Side-chain changes in a nanobody against a cyclophilin-like protein

The starting design was a 121-residue nanobody modelled against a cyclophilin-like domain-containing protein from Pseudomonadota. Every structure and binding outcome here was computed rather than measured.

Target sequence: MPIPIQITAGQTVLNAVLNDTTTARALAARLPMTVEGQRAEFDYCCIARTALETNPAELQDGWTNGDLLYGGGWFAILFAGQEQSKSYRDQMIVGHLEKGELARVRALGANESFTLSLR

Starting nanobody: QVQLVESGGRLVQTGGSLRLSCAASGDTSSISIVGWFRQAPGKEREFVAAIFLSLDSMYYADSVAGRFTISRDNAKNTVALQMNSLKPEDTAIYYCAAWTPKSPPGEFRYWGQGTQVTVSS

Predicted complex (target, then binder):
Amino acid sequence: MPIPIQITAGQTVLNAVLNDTTTARALAARLPMTVEGQRAEFDYCCIARTALETNPAELQDGWTNGDLLYGGGWFAILFAGQEQSKSYRDQMIVGHLEKGELARVRALGANESFTLSLR
Amino acid sequence: QVQLVESGGRLVQTGGSLRLSCAASGDTSSISIVGWFRQAPGKEREFVAAIFLSLDSMYYADSVAGRFTISRDNAKNTVALQMNSLKPEDTAIYYCAAWTPKSPPGEFRYWGQGTQVTVSS
């Protein structure tokens, strides 16, 4: 069952959905949470303070722009780079931004505080 | 290209203190975050602490908050991890890592070789 969430950065509220993976369910159980993100070429990289349970069968290579990632010490909002992404193996994709939200995340600044909450 | 070298790992007793250092060399101007990670035998590598250099903001794993302090010395181009009130569960290889805007998603770009910390009971 997909889990609707919001990602809030200042006055911007982004709608997203967590998927049905083991890690996504574990993440949902810990919301609300606030993470500090720094903008990189393909994503906002946010330090994830807590490791979450991961099912190796649910890992994937690459991403689609709009994907949310939780793993390896990171929460990430992936807003670019899907064409090059297959070389990035074993990614734990936990969700995706809803339609139209990708452009709004791309308009955010260099450093952002993101609050994730259930919707 | 960046090289990171950790130092200071050794055997200490429970309740003791230890200071780790991470020296960065090479093309260090693009480094935005420096972090410490650790890996105990048979466990996955886990986050310990990080410093965001432009904001001078520090973040800690819950398991070390209040006991460990990350700091930097810009004059020496080093980042330190002061570890107080050490427990046997802090035993691990400690890695310094550096993040740049070109880091792969979900990964730090550069890693040191690690320094062993052993906390005896």
């Amino acid at each position: 069952m997909p889990i609707p969430i919001q990602i809030t950065a200042g006055q911007t509220v982004l709608n997203a959905v967590l998927n049905d993976t083991t890690t996504a369910r574990a993440l949902a159980a810990r919301l609300p949470m606030t993470v500090e993100g720094q903008r990189a070429e393909f994503d906002y990289c946010c330090i994830a303070r807590t490791a979450l349970e991961t099912n190796p069968a649910e890992l994937q290579d690459g991403w689609t722009n709009g994907d949310l990632l939780y793993g390896g010490g990171w929460f990430a909002i992936l807003f670019a780079g899907q064409e090059q992404s297959k070389s990035y193996r074993d990614q734990m994709i936990v969700g995706h931004l809803e339609k139209g939200e990708l452009a709004r995340v791309r308009a955010l600044g260099a450093n952002e505080s993101f609050t994730l909450s259930l919707r | 290209q960046v090289q990171l070298v950790e130092s200071g790992g050794r055997l200490v007793q429970t309740g003791g203190s230890l200071r780790l250092s991470c020296a960065a060399s090479g093309d260090t101007s693009s480094i935005s975050i420096v972090g410490w990670f650790r890996q105990a035998p048979g466990k996955e590598r886990e986050f310990v602490a990080a410093i965001f250099l432009s904001l001078d903001s520090m973040y800690y794993a819950d398991s070390v908050a209040g006991r460990f302090t990350i700091s930097r010395d810009n004059a020496k181009n080093t980042v330190a991890l002061q570890m107080n009130s050490l427990k046997p569960e802090d035993t691990a290889i400690y890695y310094c890592a550096a993040w740049t805007p070109k880091s792969p998603p979900g990964e730090f770009r550069y890693w040191g070789q690690g320094t062993q910390v052993t906390v005896s009971s």

Residues are numbered sequentially along each chain, without an antibody numbering scheme. The nanobody's framework residue Phe47 and CDR2 residues Ala50 and Phe52 gathered around target Ile47, while Leu55 and Tyr59 rested on target Asn111 and Glu36, respectively. In CDR3, Trp99 and Phe108 lay against target Trp74, and Pro105 sat among target Phe42, Asp43, Trp63, Leu78 and Tyr88. Each variant was built on the best design so far, called the template.

I33F+W99V had lower predicted affinity than the starting template. Trp99 had spanned target Gln38, Ala40, Cys45 and Trp74, whereas Ile33 in CDR1 only grazed the surface. The variant could not be placed reliably. Valine probably could not cover what the broad indole ring had, although the two substitutions were not separated.

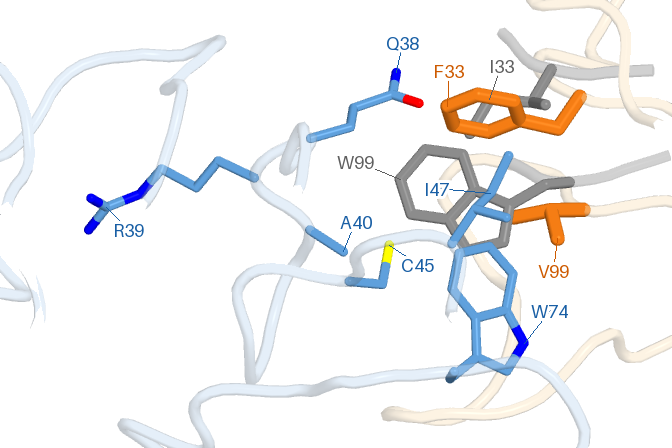
I33F+W99V beside target Gln38, Ala40, Cys45 and Trp74, with old side chains in gray, new ones in orange and target residues in blue. These views use one predicted model apiece and draw its polar contacts as dashes; only those that persist from model to model count as bonds in the text.

As a variant of the template, P105H was predicted to be a weaker binder. It removed the proline nestled against target Phe42, Trp63 and Tyr88. No dependable pose emerged, so there were no new contacts to explain the loss.

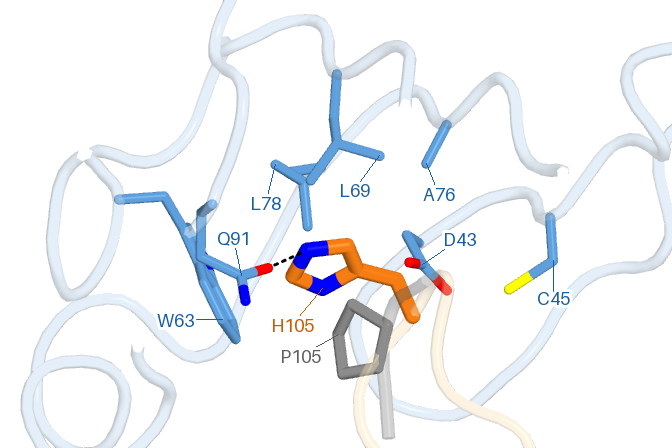
P105H with target Asp43, Trp63, Leu78 and Gln91.

Variant F52H+L55I was classed as affinity-preserving in the predictions and was not carried forward. In CDR2, His52 traded packing on target Ile47 for a hydrogen bond to target Gln38, and Ile55 lost the steady contact with target Asn111. Binder Phe108 also left Ile47. The new polar bond may have offset the lost packing.

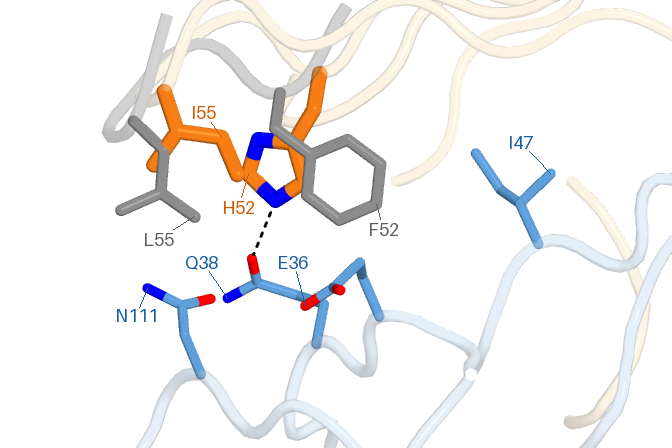
F52H+L55I near target Glu36, Gln38, Ile47 and Asn111.

The G106A variant's affinity was estimated to be higher than the template's. Gly106 in CDR3 had offered only a backbone hydrogen bond to target Trp74. Alanine kept it, added another to target Asp43, and packed against target Leu69 and Trp74. Its methyl group plausibly filled a small space while restraining a flexible backbone. Elsewhere, binder Asp62 gained a salt bridge to target Arg30 and a hydrogen bond to target Thr50, while Pro105 drew away from target Asp43 and Leu78. This variant became the template.

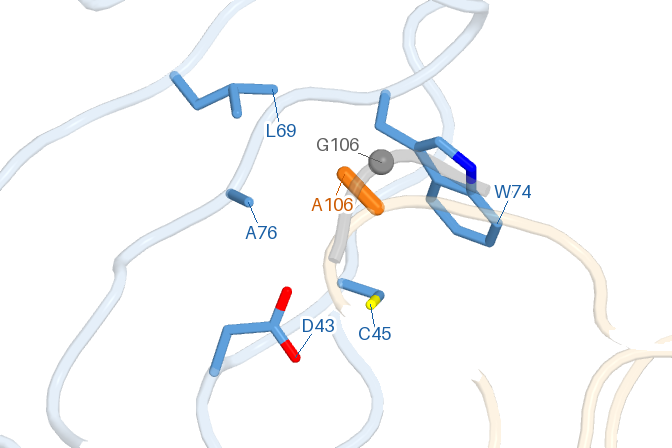
G106A with target Asp43, Leu69 and Trp74.

With W99H+E107Q, predicted affinity was retained, and the template stayed unchanged. The smaller His99 ring still met target Cys45 and Trp74 but no longer reached Gln38 or Ala40. Gln107 in CDR3, like the glutamate before it, only skimmed the target. Binder Pro105 regained target Leu78, while binder Ile33, Phe52 and Phe108 lost some packing. A flat ring against Cys45 and Trp74 may be what mattered most at position 99.

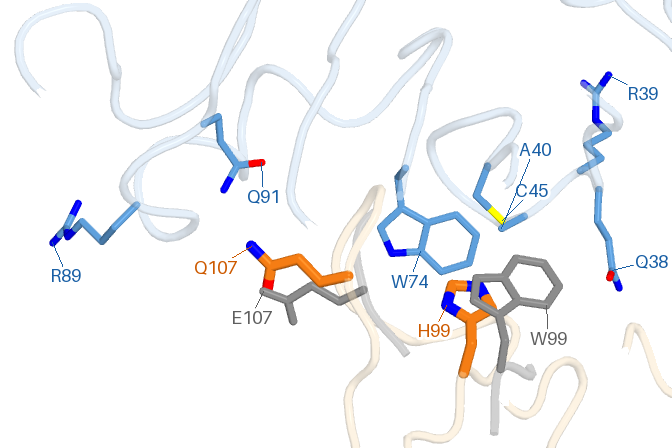
W99H+E107Q near target Gln38, Cys45, Trp74 and Gln91.

S32W was predicted to make a far weaker binder. Ser32 in CDR1 had just brushed target Gln38, and the variant had no convincing placement. A lightly contacting residue does not necessarily have room around it, and tryptophan may have been too bulky here.

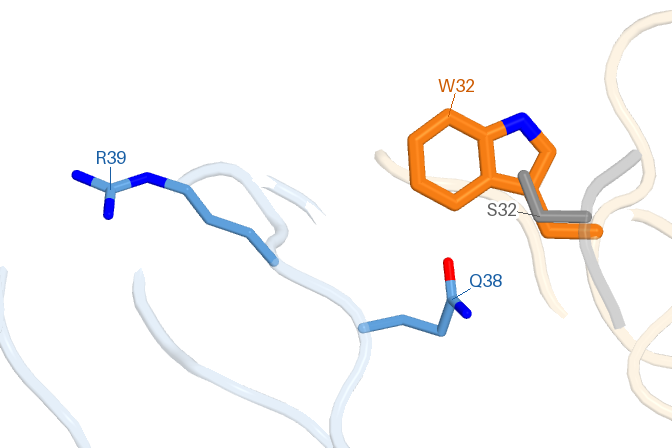
S32W beside target Gln38 and Arg39.

Variant P105V was computed to be affinity-lowering. Proline had rested on the rings of target Phe42, Trp63 and Tyr88, and valine yielded no reliable pose. Valine is also nonpolar but lacks proline's backbone constraint, suggesting that hydrophobicity alone was insufficient.

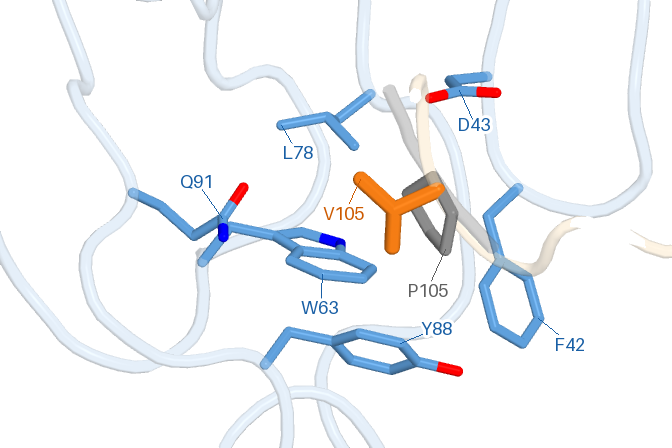
P105V among target Phe42, Trp63 and Tyr88.

The P105F variant's affinity was also estimated to be lower than the template's. Phenylalanine could in principle stack on the aromatic target residues that proline had touched, but the modelled complex was too uncertain to show any such fit.

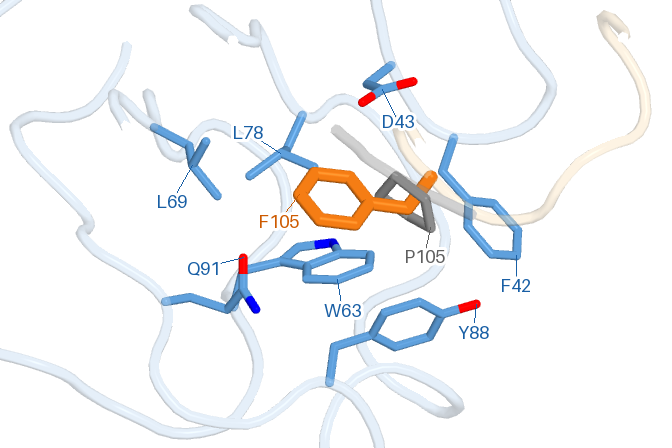
P105F with target Phe42, Trp63, Leu78 and Tyr88.

Y59F left predicted affinity about where it was and was not kept. Without the hydroxyl, the CDR2 ring still lay on target Glu36 and also touched target Arg49. Tyrosine's hydroxyl therefore seemed to contribute little, despite its charged neighbours.

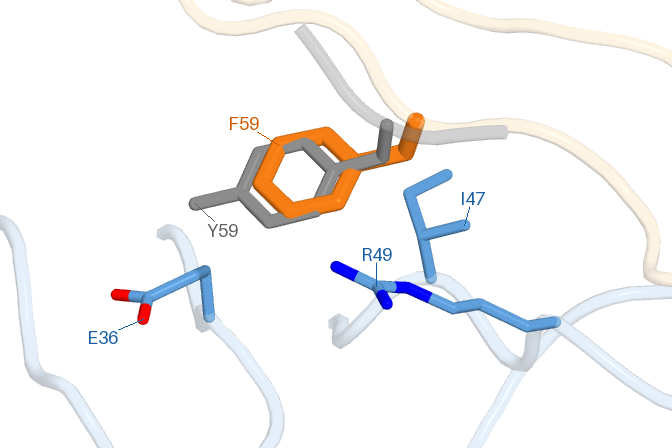
Y59F beside target Glu36, Ile47 and Arg49.

E107W was modelled as about as effective a binder as the template, which stayed in place. Tryptophan, like glutamate, made only glancing contact with target Trp74, so its extra surface apparently went unused. The salt bridge from binder Asp62 to target Arg30 and the packing of binder Phe108 on target Ile47 disappeared without an evident net cost.

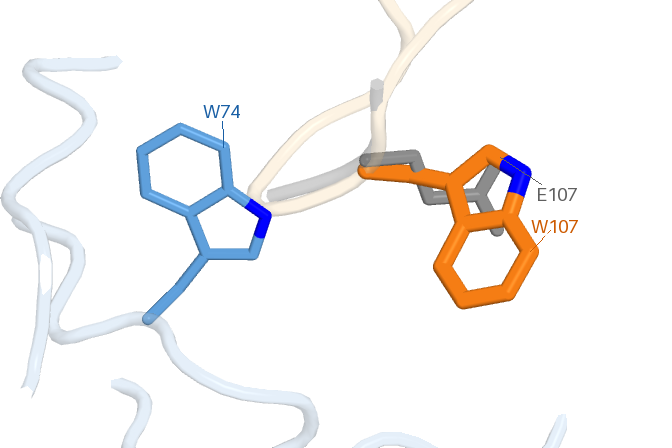
E107W next to target Trp74.

Variant E107Q+F108W was predicted to be affinity-enhancing and became the template. Trp108 in CDR3 bridged target Ile47 and Trp74, as phenylalanine had, while Gln107 lightly touched target Trp74 and Tyr88. The larger ring may have covered the same hydrophobic patch more fully, but removing the neighbouring negative charge could also have helped. Neither substitution was tested alone.

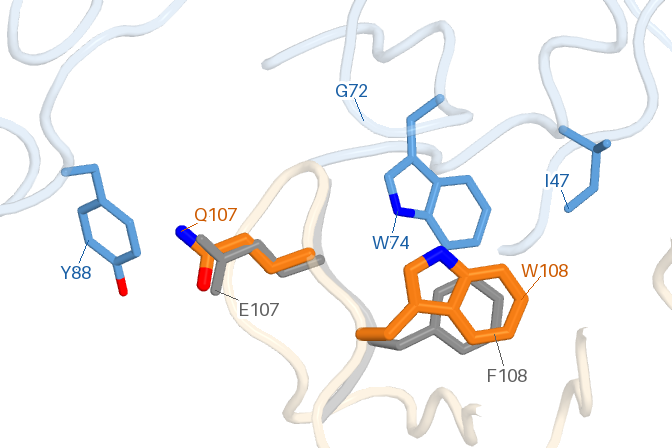
E107Q+F108W with target Ile47, Gly72, Trp74 and Tyr88.

The P105N variant's estimated affinity was lower than that of the new template. Asparagine stayed against target Trp63 and Tyr88 and formed a hydrogen bond to target Gln91. However, it lost proline's contact with target Phe42, and binder Ala106 parted from target Leu69. That bond apparently did not repay the loss of proline's shape.

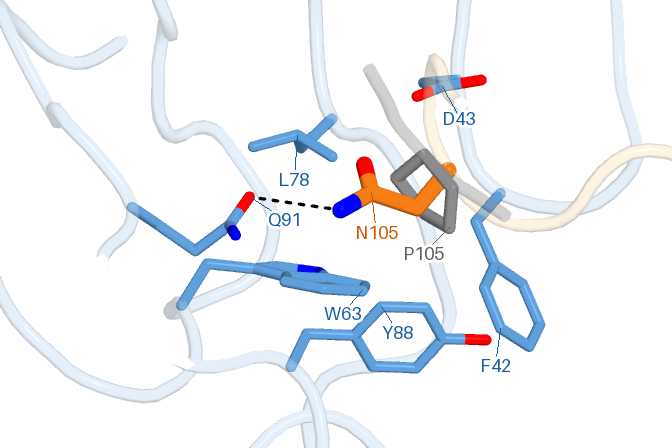
P105N among target Phe42, Trp63, Tyr88 and Gln91.

With F52Y+P105K, predicted affinity fell sharply. Tyr52 kept its packing on target Gln38 and Ile47 and hydrogen-bonded to the backbone of target Glu36. Lys105 lay along target Trp63, Leu78 and Tyr88 and bonded to Gln91. The loop's backbone pairing also shifted, from binder Pro101 with target Glu41 to binder Pro104 with target Phe42. These contacts did not explain so large a drop. Burying lysine's charge among nonpolar groups is one possible cause, though Tyr52 could share the blame.

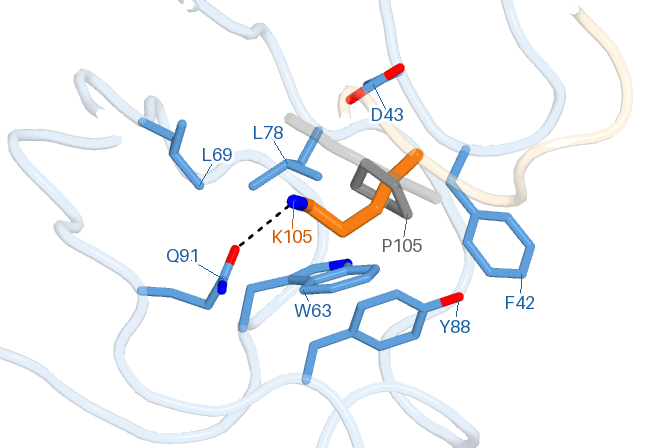
The P105K substitution with target Asp43, Trp63, Leu78, Tyr88 and Gln91.

As a variant of the template, W108E was expected to be a much weaker binder. Tryptophan had covered target Ile47 and Trp74, and with glutamate no trustworthy pose was found. A smaller, charged side chain that prefers water was probably a poor match for this hydrophobic patch.

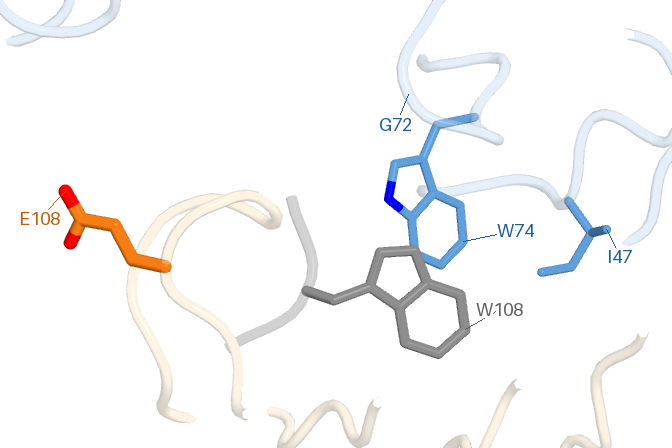
W108E, laid onto the earlier design's pose, near target Ile47, Gly72 and Trp74.

Variant P105H, made this time on the template carrying G106A+E107Q+F108W, was computed to be affinity-enhancing and was carried forward. Histidine gave up target Phe42 but kept Trp63 and Tyr88, and it hydrogen-bonded to both target Asp43 and Gln91. Its ring offers a flat face and two nitrogens, which may suit a pocket that is both aromatic and polar. Neither asparagine nor lysine had bonded to Asp43.

Elsewhere, binder Ser32 gained a hydrogen bond to target Gln38 and framework Phe37 met target Gly73, while binder Pro101 lost its backbone bond and Ala106 left target Leu69. Since the same substitution had lowered predicted affinity in the starting design, the changes at positions 106 to 108 probably helped the loop accommodate histidine.

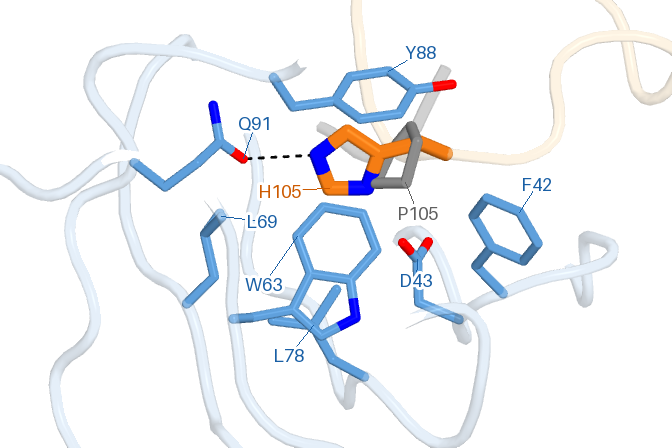
P105H among target Asp43, Trp63, Tyr88 and Gln91.

The F52M variant's affinity was estimated to be below the template's. Phe52 had touched target Glu36 and Ile47, but methionine kept only Glu36. Although binder Ile33 picked up target Ile47, Trp108 lost it, Trp99 left target Ala40, and Ala106 lost its hydrogen bond to target Trp74. A rigid ring at position 52 may have helped seat the wider interface.

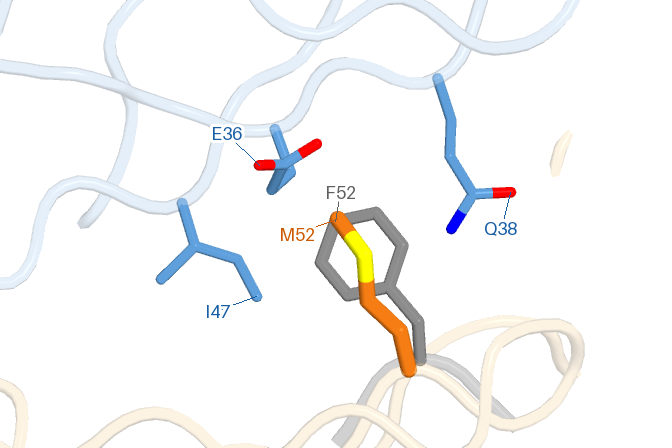
F52M beside target Glu36, Gln38 and Ile47.

With Y59N, predicted affinity improved greatly, and the substitution was kept. Tyr59 had simply leaned on target Glu36 and Arg49. Asparagine hydrogen-bonded to both while packing against target Ile47 and Arg49. Its short amide can donate a bond to glutamate and accept one from arginine, which probably suited this charged pair better than either aromatic ring had.

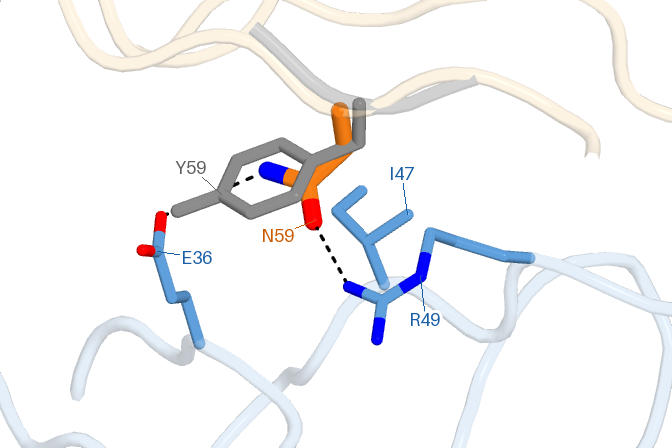
Y59N with target Glu36, Ile47 and Arg49.

The best design overall was Y59N+P105H+G106A+E107Q+F108W, which had a confidently modelled interface and was predicted to bind far better than the start.

Final nanobody: QVQLVESGGRLVQTGGSLRLSCAASGDTSSISIVGWFRQAPGKEREFVAAIFLSLDSMNYADSVAGRFTISRDNAKNTVALQMNSLKPEDTAIYYCAAWTPKSPHAQWRYWGQGTQVTVSS

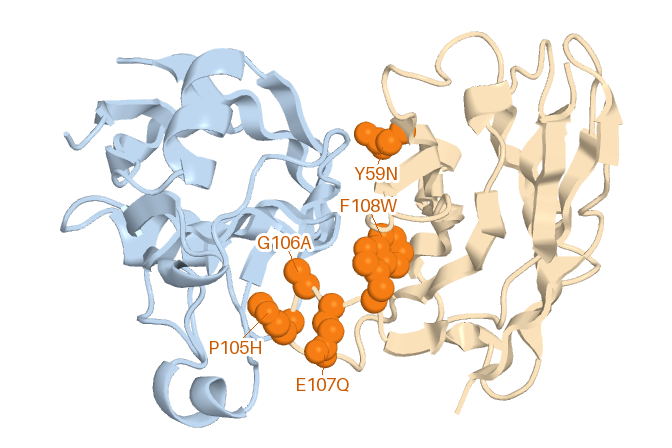
The whole final complex, with the target in pale blue, the nanobody in pale orange and side chains that differ from the start as orange spheres.

The predictions favored a binder that covered target Ile47 and Trp74 with rings, supplied here by Phe47, Phe52, Trp99 and Trp108, with a small alanine at position 106 tucked alongside. Around that core, they favored side chains able to bond to two polar partners at once: asparagine at 59 for target Glu36 and Arg49, and histidine at 105 for target Asp43 and Gln91. Histidine was preferred over proline only with Ala106, Gln107 and Trp108 in place, while position 107 itself tolerated quite different residues.

The predictions argued most strongly against tryptophan at binder position 32, glutamate at 108, and the pairing of Tyr52 with Lys105. They also disfavored methionine at 52, the pairing of Phe33 with Val99, and valine, phenylalanine or asparagine at 105.